Engineer: The binder covers a mostly helical, largely nonpolar surface on a TetR/AcrR family transcriptional regulator from Streptomyces.

The target sequence is: MHLIRASLDPAARTARLRTESPVCQVVIRAAEADLAAGGAHNVNMLAAGAGVAAAGLTAWLAQERDVDAAVIIADFEKGAAIQGIPHDPLVQMLKTLLTGPTGMQQTAEFMVRLLHDDEEAFYDLIVDLAHYIATCVGLLAAHGISSRDDTLEALDDMLETFYR

The starting minibinder, 72 residues long, is: MSKVFKSWLVSDAPIVVDMKDVLDYVNNKKISNEEKLKYLEEQIKKVLESDMSYATSFLLLSNLSLEAERLQ

This is the structural model for those sequences.
């Protein structure tokens, strides 16, 4: 939940440097804890939790709008392209994750491989997931489906055992 | 809360993999890396064959994949 709440902080939208962003601060602290412990458990837990939250919110929006989840992802991709912000790894990951058990395994393997092969790209993916989640929370509120606070409570219930 | 979103979180199915037991096994110095990787492959199979929630399944797959990569 700290990552998700950081993505909704107004400072995240106005930060001039990536390291000033509340989202980046959550990732940096997890990476520092992992460096101290000699592993990658905390950053891997951030990525997995963010992936599940993003997928769940996508499915929720898809159900409420009576469309396939791919339509929700395509709408996000179109909006990001207009703003000149490519999110290709995020989009492919969400499409894969939402295909079912095989997609879950492929996504888990992808994230760990990315962490091993390109650690900076792995951290960027966590940040992108956090911003995607914030967009979904905003859409649920804007459409009158669920308030920001109600959605955050639902996500907190989902992730309670995940972050402990 | 949506019933679809709740079904992602909650299942009556038992949790079939305990990560504490997994970590105790893969951190045992008396067990070879080959045996550890075979064990992790078996745990992944248990998750994939289970009726656990989507969230629990993905969390476990993520942690099992991290341990498998660490051993290679």
């Amino acid at each position: 939940m700290h990552l998700i709440r950081a993505s909704l902080d107004p400072a995240a939208r106005t930060a001039r440097l990536r390291t000033e962003s509340p989202v980046c601060q959550v990732v940096i602290r997890a990476a520092e804890a992992d460096l101290a412990a000699g592993g990658a458990h905390n950053v891997n837990m951030l990525a997995a939790g963010a992936g599940v939250a993003a997928a769940g919110l996508t499915a929720w929006l898809a159900q409420e709008r009576d469309v396939d989840a791919a339509v929700i992802i395509a709408d996000f991709e179109k909006g990001a392209a207009i703003q000149g912000i490519p999110h290709d790894p995020l989009v492919q990951m969400l499409k894969t994750l939402l295909t079912g058990p095989t997609g879950m395994q492929q996504t888990a393997e992808f994230m760990v491989r990315l962490l091993h092969d390109d650690e900076e790209a792995f951290y960027d993916l966590i940040v992108d997931l956090a911003h995607y989640i914030a967009t979904c929370v905003g859409l649920l509120a804007a459409h009158g489906i669920s308030s920001r606070d109600d959605t955050l409570e639902a996500l907190d219930d989902m992730l309670e055992t995940f972050y402990r | 809360m949506s019933k679809v979103f709740k079904s992602w979180l909650v299942s009556d199915a038992p949790i079939v993999v305990d990560m504490k037991d997994v970590l105790d096994y893969v951190n045992n110095k008396k067990i070879s890396n080959e045996e550890k990787l075979k064990y992790l492959e078996e745990q992944i199979k248990k998750v994939l064959e289970s009726d656990m929630s989507y969230a629990t399944s993905f969390l476990l797959l993520s942690n099992l994949s991290l341990e498998a990569e660490r051993l290679q």

How do they fit together?

Analyst: The binder's first helix lies against the target's Gly56, Trp60 and Leu155, while its fourth runs across the target's Asn44, Met104, Ala108 and Phe162. All structures and outcomes here are computed, not measured.

Engineer: The starting design is the current lead. What happens with serine 62 to isoleucine, in the fourth helix?

Analyst: The serine hydrogen-bonds to target Asn44. The swap is computed to be unfavorable, and no reliable pose emerges. A bulky, branched side chain may fit poorly where a small polar one sits.

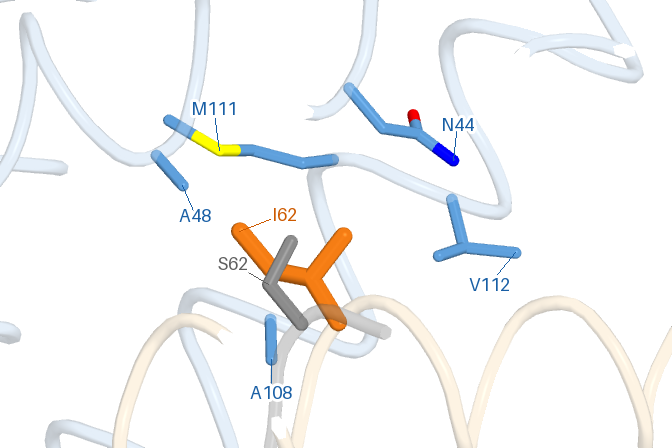
Serine 62 to isoleucine, with the old side chain gray, the new one orange, and target residues including Asn44 and Ala48 blue. Dashes in these pictures mark polar contacts in a single prediction; a bond that most other predictions lack is treated as absent in the text.

Engineer: And leucine 59 to proline, in the same helix?

Analyst: The leucine rests on target Phe162. Proline is computed to be unfavorable and leaves the binder's placement uncertain. Lacking a backbone amide hydrogen, it probably disturbs the helix.

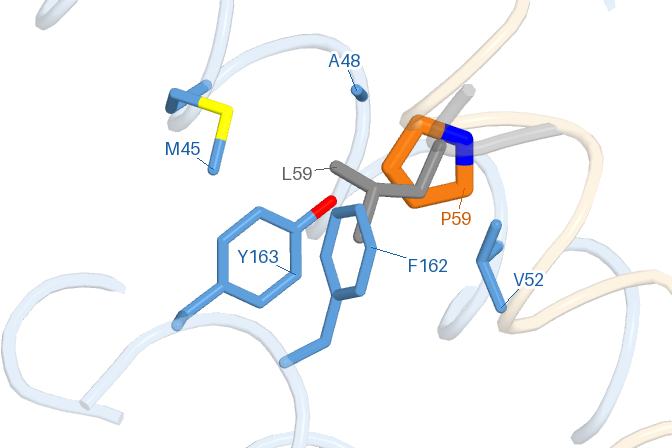
Leucine 59 to proline, near target Met45 and Phe162.

Engineer: What about tryptophan 8 to phenylalanine with leucine 66 to glutamate?

Analyst: The tryptophan, in the first helix, covers target Ala55, Gly56, Ala59 and Leu98. The leucine, in the fourth, meets target Ala40 and Asn44. This variant is computed to be unfavorable, with no dependable pose. Both swaps remove nonpolar surface, so either could be responsible.

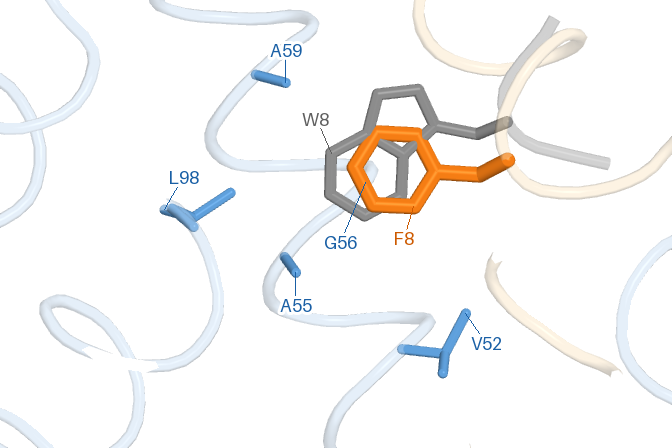
Tryptophan 8 to phenylalanine, beside target Ala55, Gly56 and Leu98.

Engineer: How does glutamate 69 to glutamine fare?

Analyst: The glutamate, late in the fourth helix, touches target Val112 and His116. The swap is computed to be neutral and is not kept. Glutamine touches the same residues, suggesting that the charge matters little.

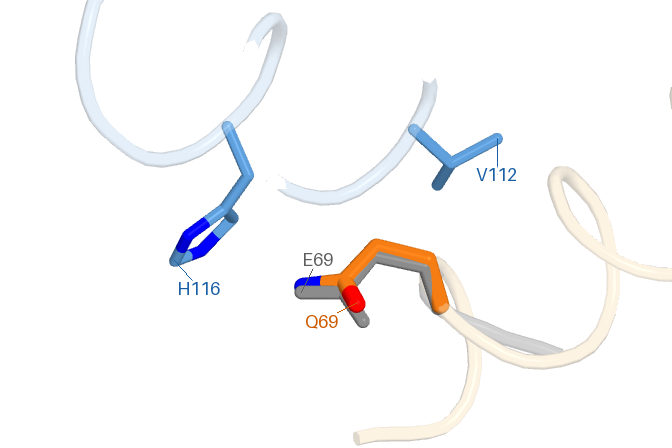
Glutamate 69 to glutamine, with target Val112 and His116.

Engineer: Take leucine 48 to glutamate with tyrosine 54 to phenylalanine.

Analyst: The leucine, in the third helix, contacts target Pro101 and Gln105. The tyrosine, in the fourth, lies against target Leu97 and Met104 and hydrogen-bonds to the Leu97 backbone. The computed effect is neutral, so the lead stays. Glutamate retains only Gln105, while phenylalanine loses the hydrogen bond but adds target Ala55. Binder Ile44 and Leu61 also reach target Gln105, so gains may offset losses.

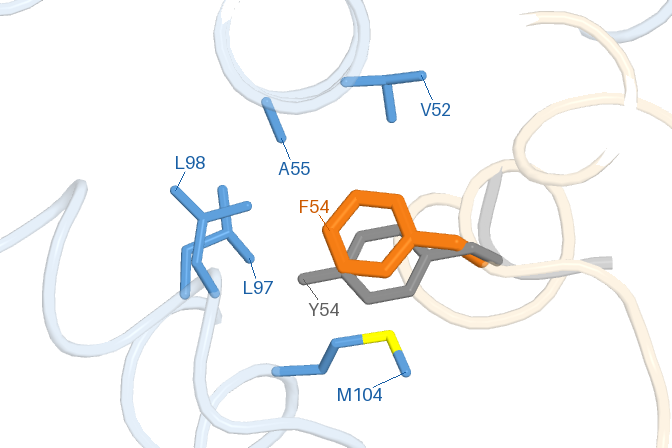
Tyrosine 54 to phenylalanine, among target Ala55, Leu97 and Met104.

Engineer: What of leucine 66 to phenylalanine plus glutamate 69 to tyrosine?

Analyst: The leucine sits on target Ala40 and Asn44, the glutamate on target Val112 and His116. The pair is computed to be unfavorable, and its pose is unresolved. Rings on neighboring turns might crowd the interface, but their effects cannot be separated here.

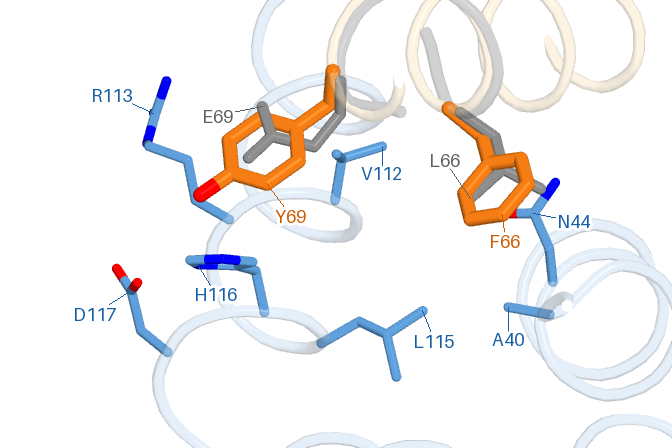
Leucine 66 to phenylalanine and glutamate 69 to tyrosine, near target Ala40, Asn44, Val112 and His116.

Engineer: And leucine 66 to lysine alone?

Analyst: Replacing that contact with target Ala40 and Asn44 is computed to be strongly unfavorable. There is no trustworthy pose to inspect, but a charge may be costly where leucine provides close nonpolar packing.

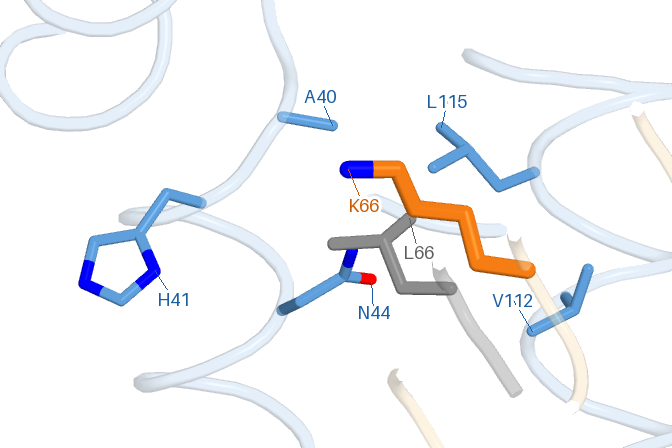
Leucine 66 to lysine, near target Ala40, His41 and Asn44.

Engineer: What does leucine 59 to lysine do?

Analyst: The leucine touches only target Phe162. This swap is computed to be strongly favorable, and the variant becomes the current lead. Lysine keeps that contact, adds target Met45 and hydrogen-bonds to the Phe162 backbone. Its long carbon chain probably supplies packing while its amine satisfies a carbonyl. Elsewhere, binder Ile44 and Leu61 gain target Gln105, and binder Tyr54 gains target Ala55.

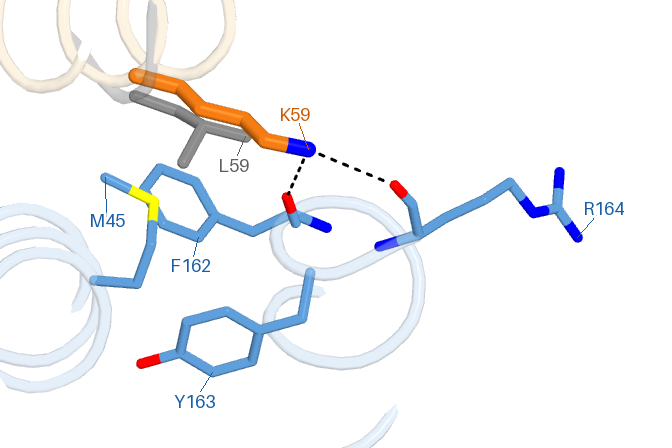
Leucine 59 to lysine, with target Met45, Phe162 and Arg164.

Engineer: From that lead, how about serine 2 to tyrosine with lysine 59 to tryptophan?

Analyst: The serine, in the opening loop, touches target Trp60, and the lysine holds target Met45 and Phe162. The variant is computed to be strongly unfavorable. The new rings keep those neighbors, but the backbone hydrogen bond disappears. Binder Phe5 also loses target Met158, and binder Asn63 loses target Met45, though binder Ala55 gains target Phe162. Either ring's bulk may shift the fit.

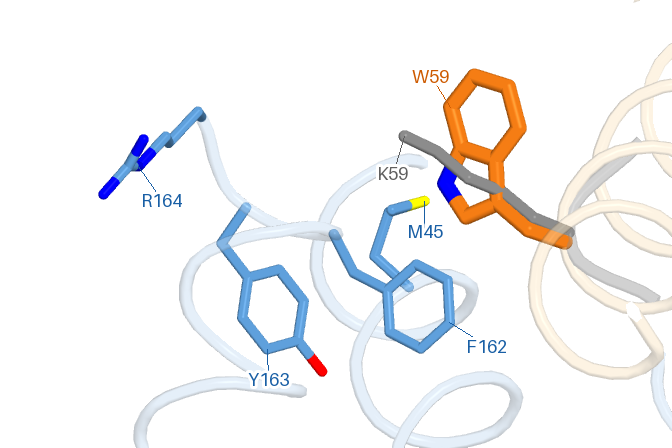
Lysine 59 to tryptophan, beside target Met45 and Phe162.

Engineer: What about leucine 66 to glutamate by itself?

Analyst: In the current lead, the leucine meets target Ala40, Asn44 and Val112. Glutamate is computed to be strongly unfavorable, with no credible placement. Since both charges fare badly here, the site likely prefers a nonpolar side chain.

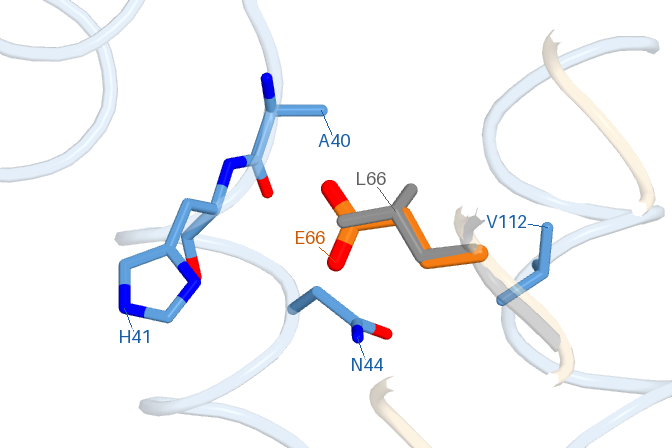
Leucine 66 to glutamate, laid onto the earlier design's pose, near target Ala40, Asn44 and Val112.

Engineer: And serine 2 to arginine with lysine 59 to aspartate?

Analyst: These replace the residues on target Trp60 and on target Met45 and Phe162. Together they are computed to be strongly unfavorable, and the pose is uncertain. Aspartate is short and cannot donate lysine's hydrogen bond, which is a plausible cause, though the arginine may contribute.

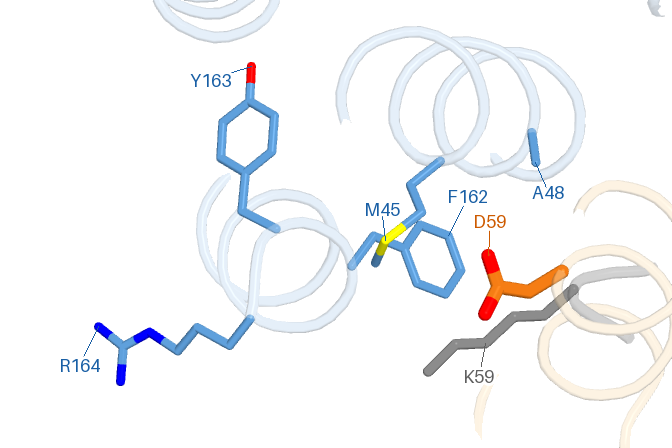
Lysine 59 to aspartate, near target Met45, Phe162 and Arg164.

Engineer: Consider phenylalanine 58 to methionine with serine 62 to threonine.

Analyst: The phenylalanine projects from the fourth helix among target Ala48, Val52, Leu97, Met104, Thr107, Ala108 and Met111. The serine hydrogen-bonds to target Asn44. This combination is computed to be unfavorable. Methionine loses Ala48 and Met111, while threonine touches target Asn44, Met45 and Ala48 without the hydrogen bond. Contacts elsewhere with target Gln105, His116 and Met158 also drop away. Poorer pocket filling or threonine's branching could explain the result.

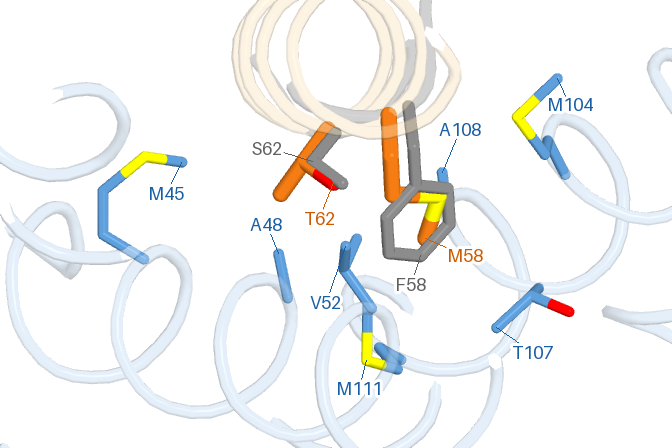
Phenylalanine 58 to methionine and serine 62 to threonine, among target Met45, Ala48, Met104 and Met111.

Engineer: How do serine 2 to asparagine and glutamate 69 to tyrosine fare together?

Analyst: The serine lies by target Trp60, the glutamate by target Val112 and His116. The variant is computed to be neutral and is not carried forward. Both replacements keep those contacts, suggesting some tolerance at these outer positions.

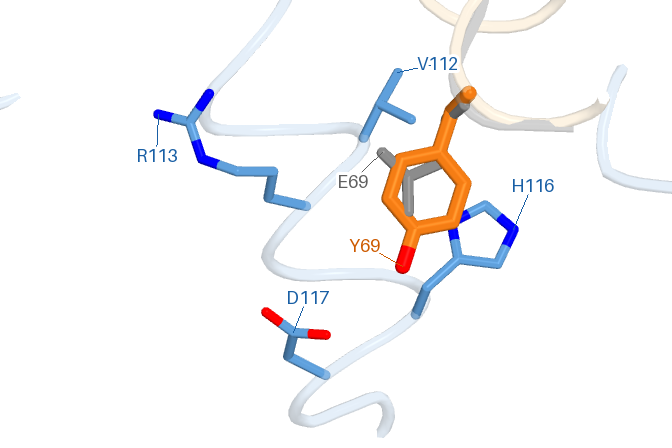
Glutamate 69 to tyrosine, beside target Val112 and His116.

Engineer: What about lysine 59 to glutamine?

Analyst: Lysine combines packing on target Met45 and Phe162 with its backbone hydrogen bond. Glutamine is computed to be unfavorable. It keeps the bond and Phe162 but loses Met45, and binder Phe58 loses target Val52. The hydrogen bond alone seems insufficient to match lysine.

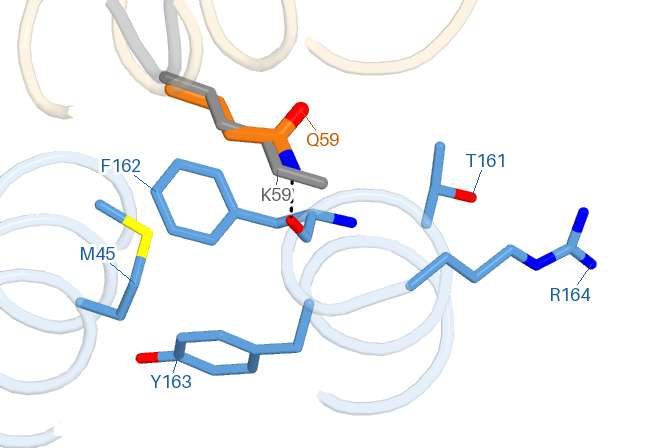
Lysine 59 to glutamine, with target Met45, Thr161 and Phe162.

Engineer: And leucine 9 to phenylalanine, in the first helix?

Analyst: The leucine leans on target Met158. The swap is computed to be favorable and joins binder Lys59 in the current lead. The ring spans target Met158 and Val52, probably filling nonpolar space more fully. Binder Met1, Tyr54 and Ala55 gain target Met158, Val52 and Phe162, respectively, although binder Phe58 loses Val52.

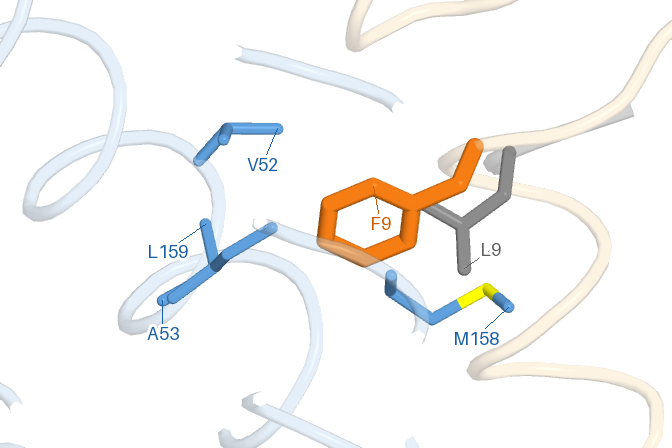
Leucine 9 to phenylalanine, among target Val52, Met158 and Leu159.

Engineer: What happens with leucine 48 to valine and tyrosine 54 to proline?

Analyst: The leucine touches target Pro101 and Gln105. The tyrosine contacts target Val52, Leu97 and Met104, with its hydrogen bond to the Leu97 backbone. The pair is computed to be favorable, and both enter the current lead. Valine keeps leucine's partners, while proline retains only Met104. Binder Phe9, Val10 and Phe58 gain target Leu159, Met158 and Val52, respectively. Proline is often tolerated at the start of a helix, and smaller residues may let others settle closer, but neither swap can be credited alone.

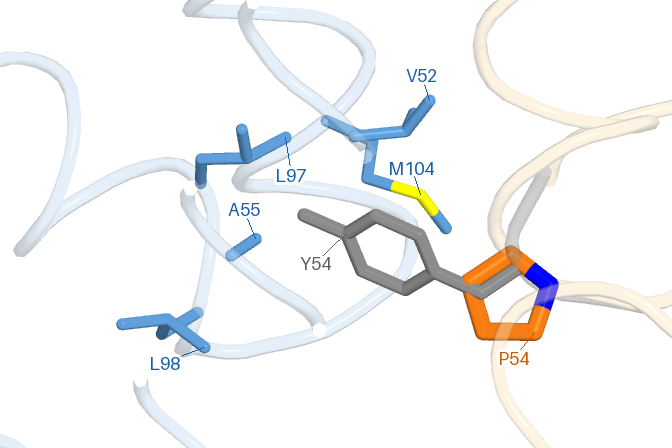
Tyrosine 54 to proline, near target Val52, Leu97 and Met104.

Engineer: How about valine 10 to leucine?

Analyst: The valine, in the loop after the first helix, touches target Met158. Leucine is computed to be neutral, so valine stays. The Met158 contact persists and binder Asn63 gains target Met45, but the extra length apparently adds little.

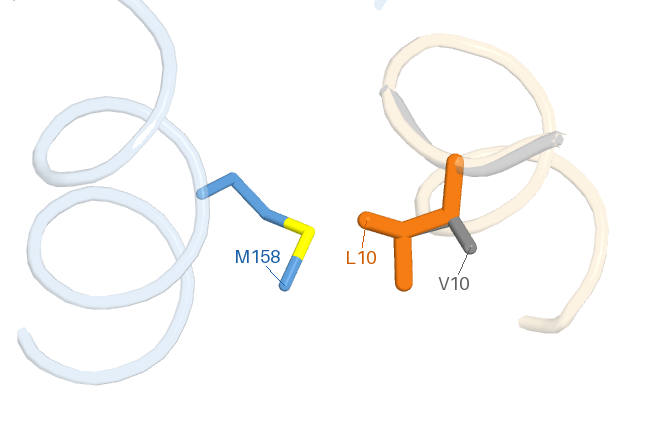
Valine 10 to leucine, beside target Met158.

Engineer: And lysine 59 to phenylalanine?

Analyst: Lysine still lies against target Met45 and Phe162 and bonds to the latter's backbone. The computed outcome is neutral, and lysine remains. The ring gives up the bond but adds target Ala48, Gly49, Val52, Leu159 and Tyr163. Broader packing seems to compensate for the lost polar interaction.

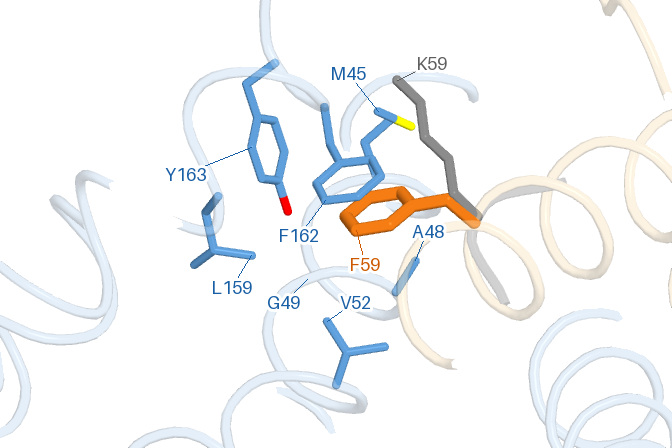
Lysine 59 to phenylalanine, among target Met45, Val52, Leu159 and Phe162.

Engineer: What about lysine 59 to proline?

Analyst: It replaces the same packing and hydrogen bond at target Met45 and Phe162, and is computed to be strongly unfavorable. Proline touches target Met45, Ala48 and Phe162 without that bond. Despite some new contacts, including a hydrogen bond from binder Asn63 to target Asn44, binder Met1 and Phe5 lose target Met158, and Phe5 also loses target Ala154. A proline this far into the helix probably distorts it.

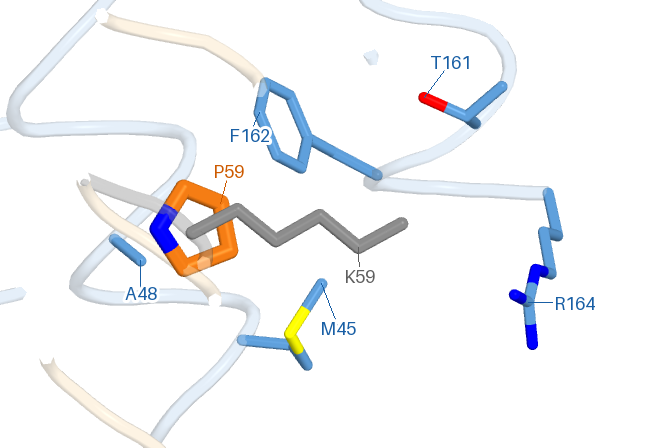
Lysine 59 to proline, near target Met45, Ala48 and Phe162.

Engineer: Which design ranks best overall?

Analyst: The one carrying leucine 9 to phenylalanine, leucine 48 to valine, tyrosine 54 to proline and leucine 59 to lysine. Against the start, it is computed to be strongly favorable, with a confidently predicted interface.

Its sequence is: MSKVFKSWFVSDAPIVVDMKDVLDYVNNKKISNEEKLKYLEEQIKKVVESDMSPATSFKLLSNLSLEAERLQ

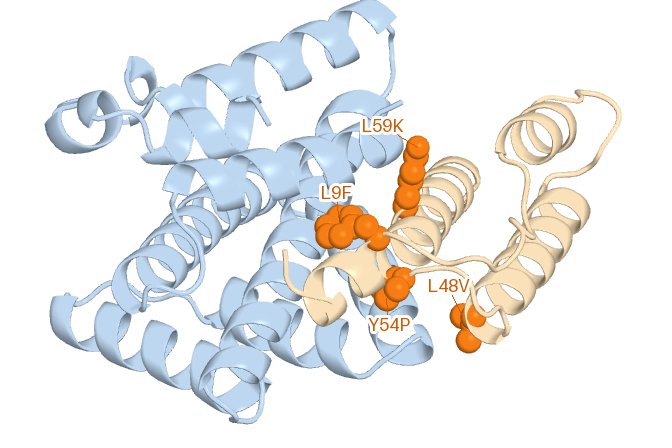
The whole final complex, with the target pale blue, the binder pale orange, and side chains that differ from the start as orange spheres.

Engineer: So what does this target want from a binder?

Analyst: The predictions favor broad nonpolar packing from the first and fourth helices. Binder Phe5, Trp8 and Phe9 lay aromatic rings around target Val52, Gly56 and Met158, and binder Phe58 fills the pocket by target Met104 and Met111. Binder position 59 does best with lysine, which packs while bonding to the target's Phe162 backbone, or with phenylalanine, which packs more widely.

Elsewhere on the binder, they favor a small serine at 62, leucine at 66, and valine at 48 together with proline at 54. Positions 10 and 69 appear more forgiving. They disfavor a charge at 66, branching close to the backbone at 62, and proline within the helix at 59.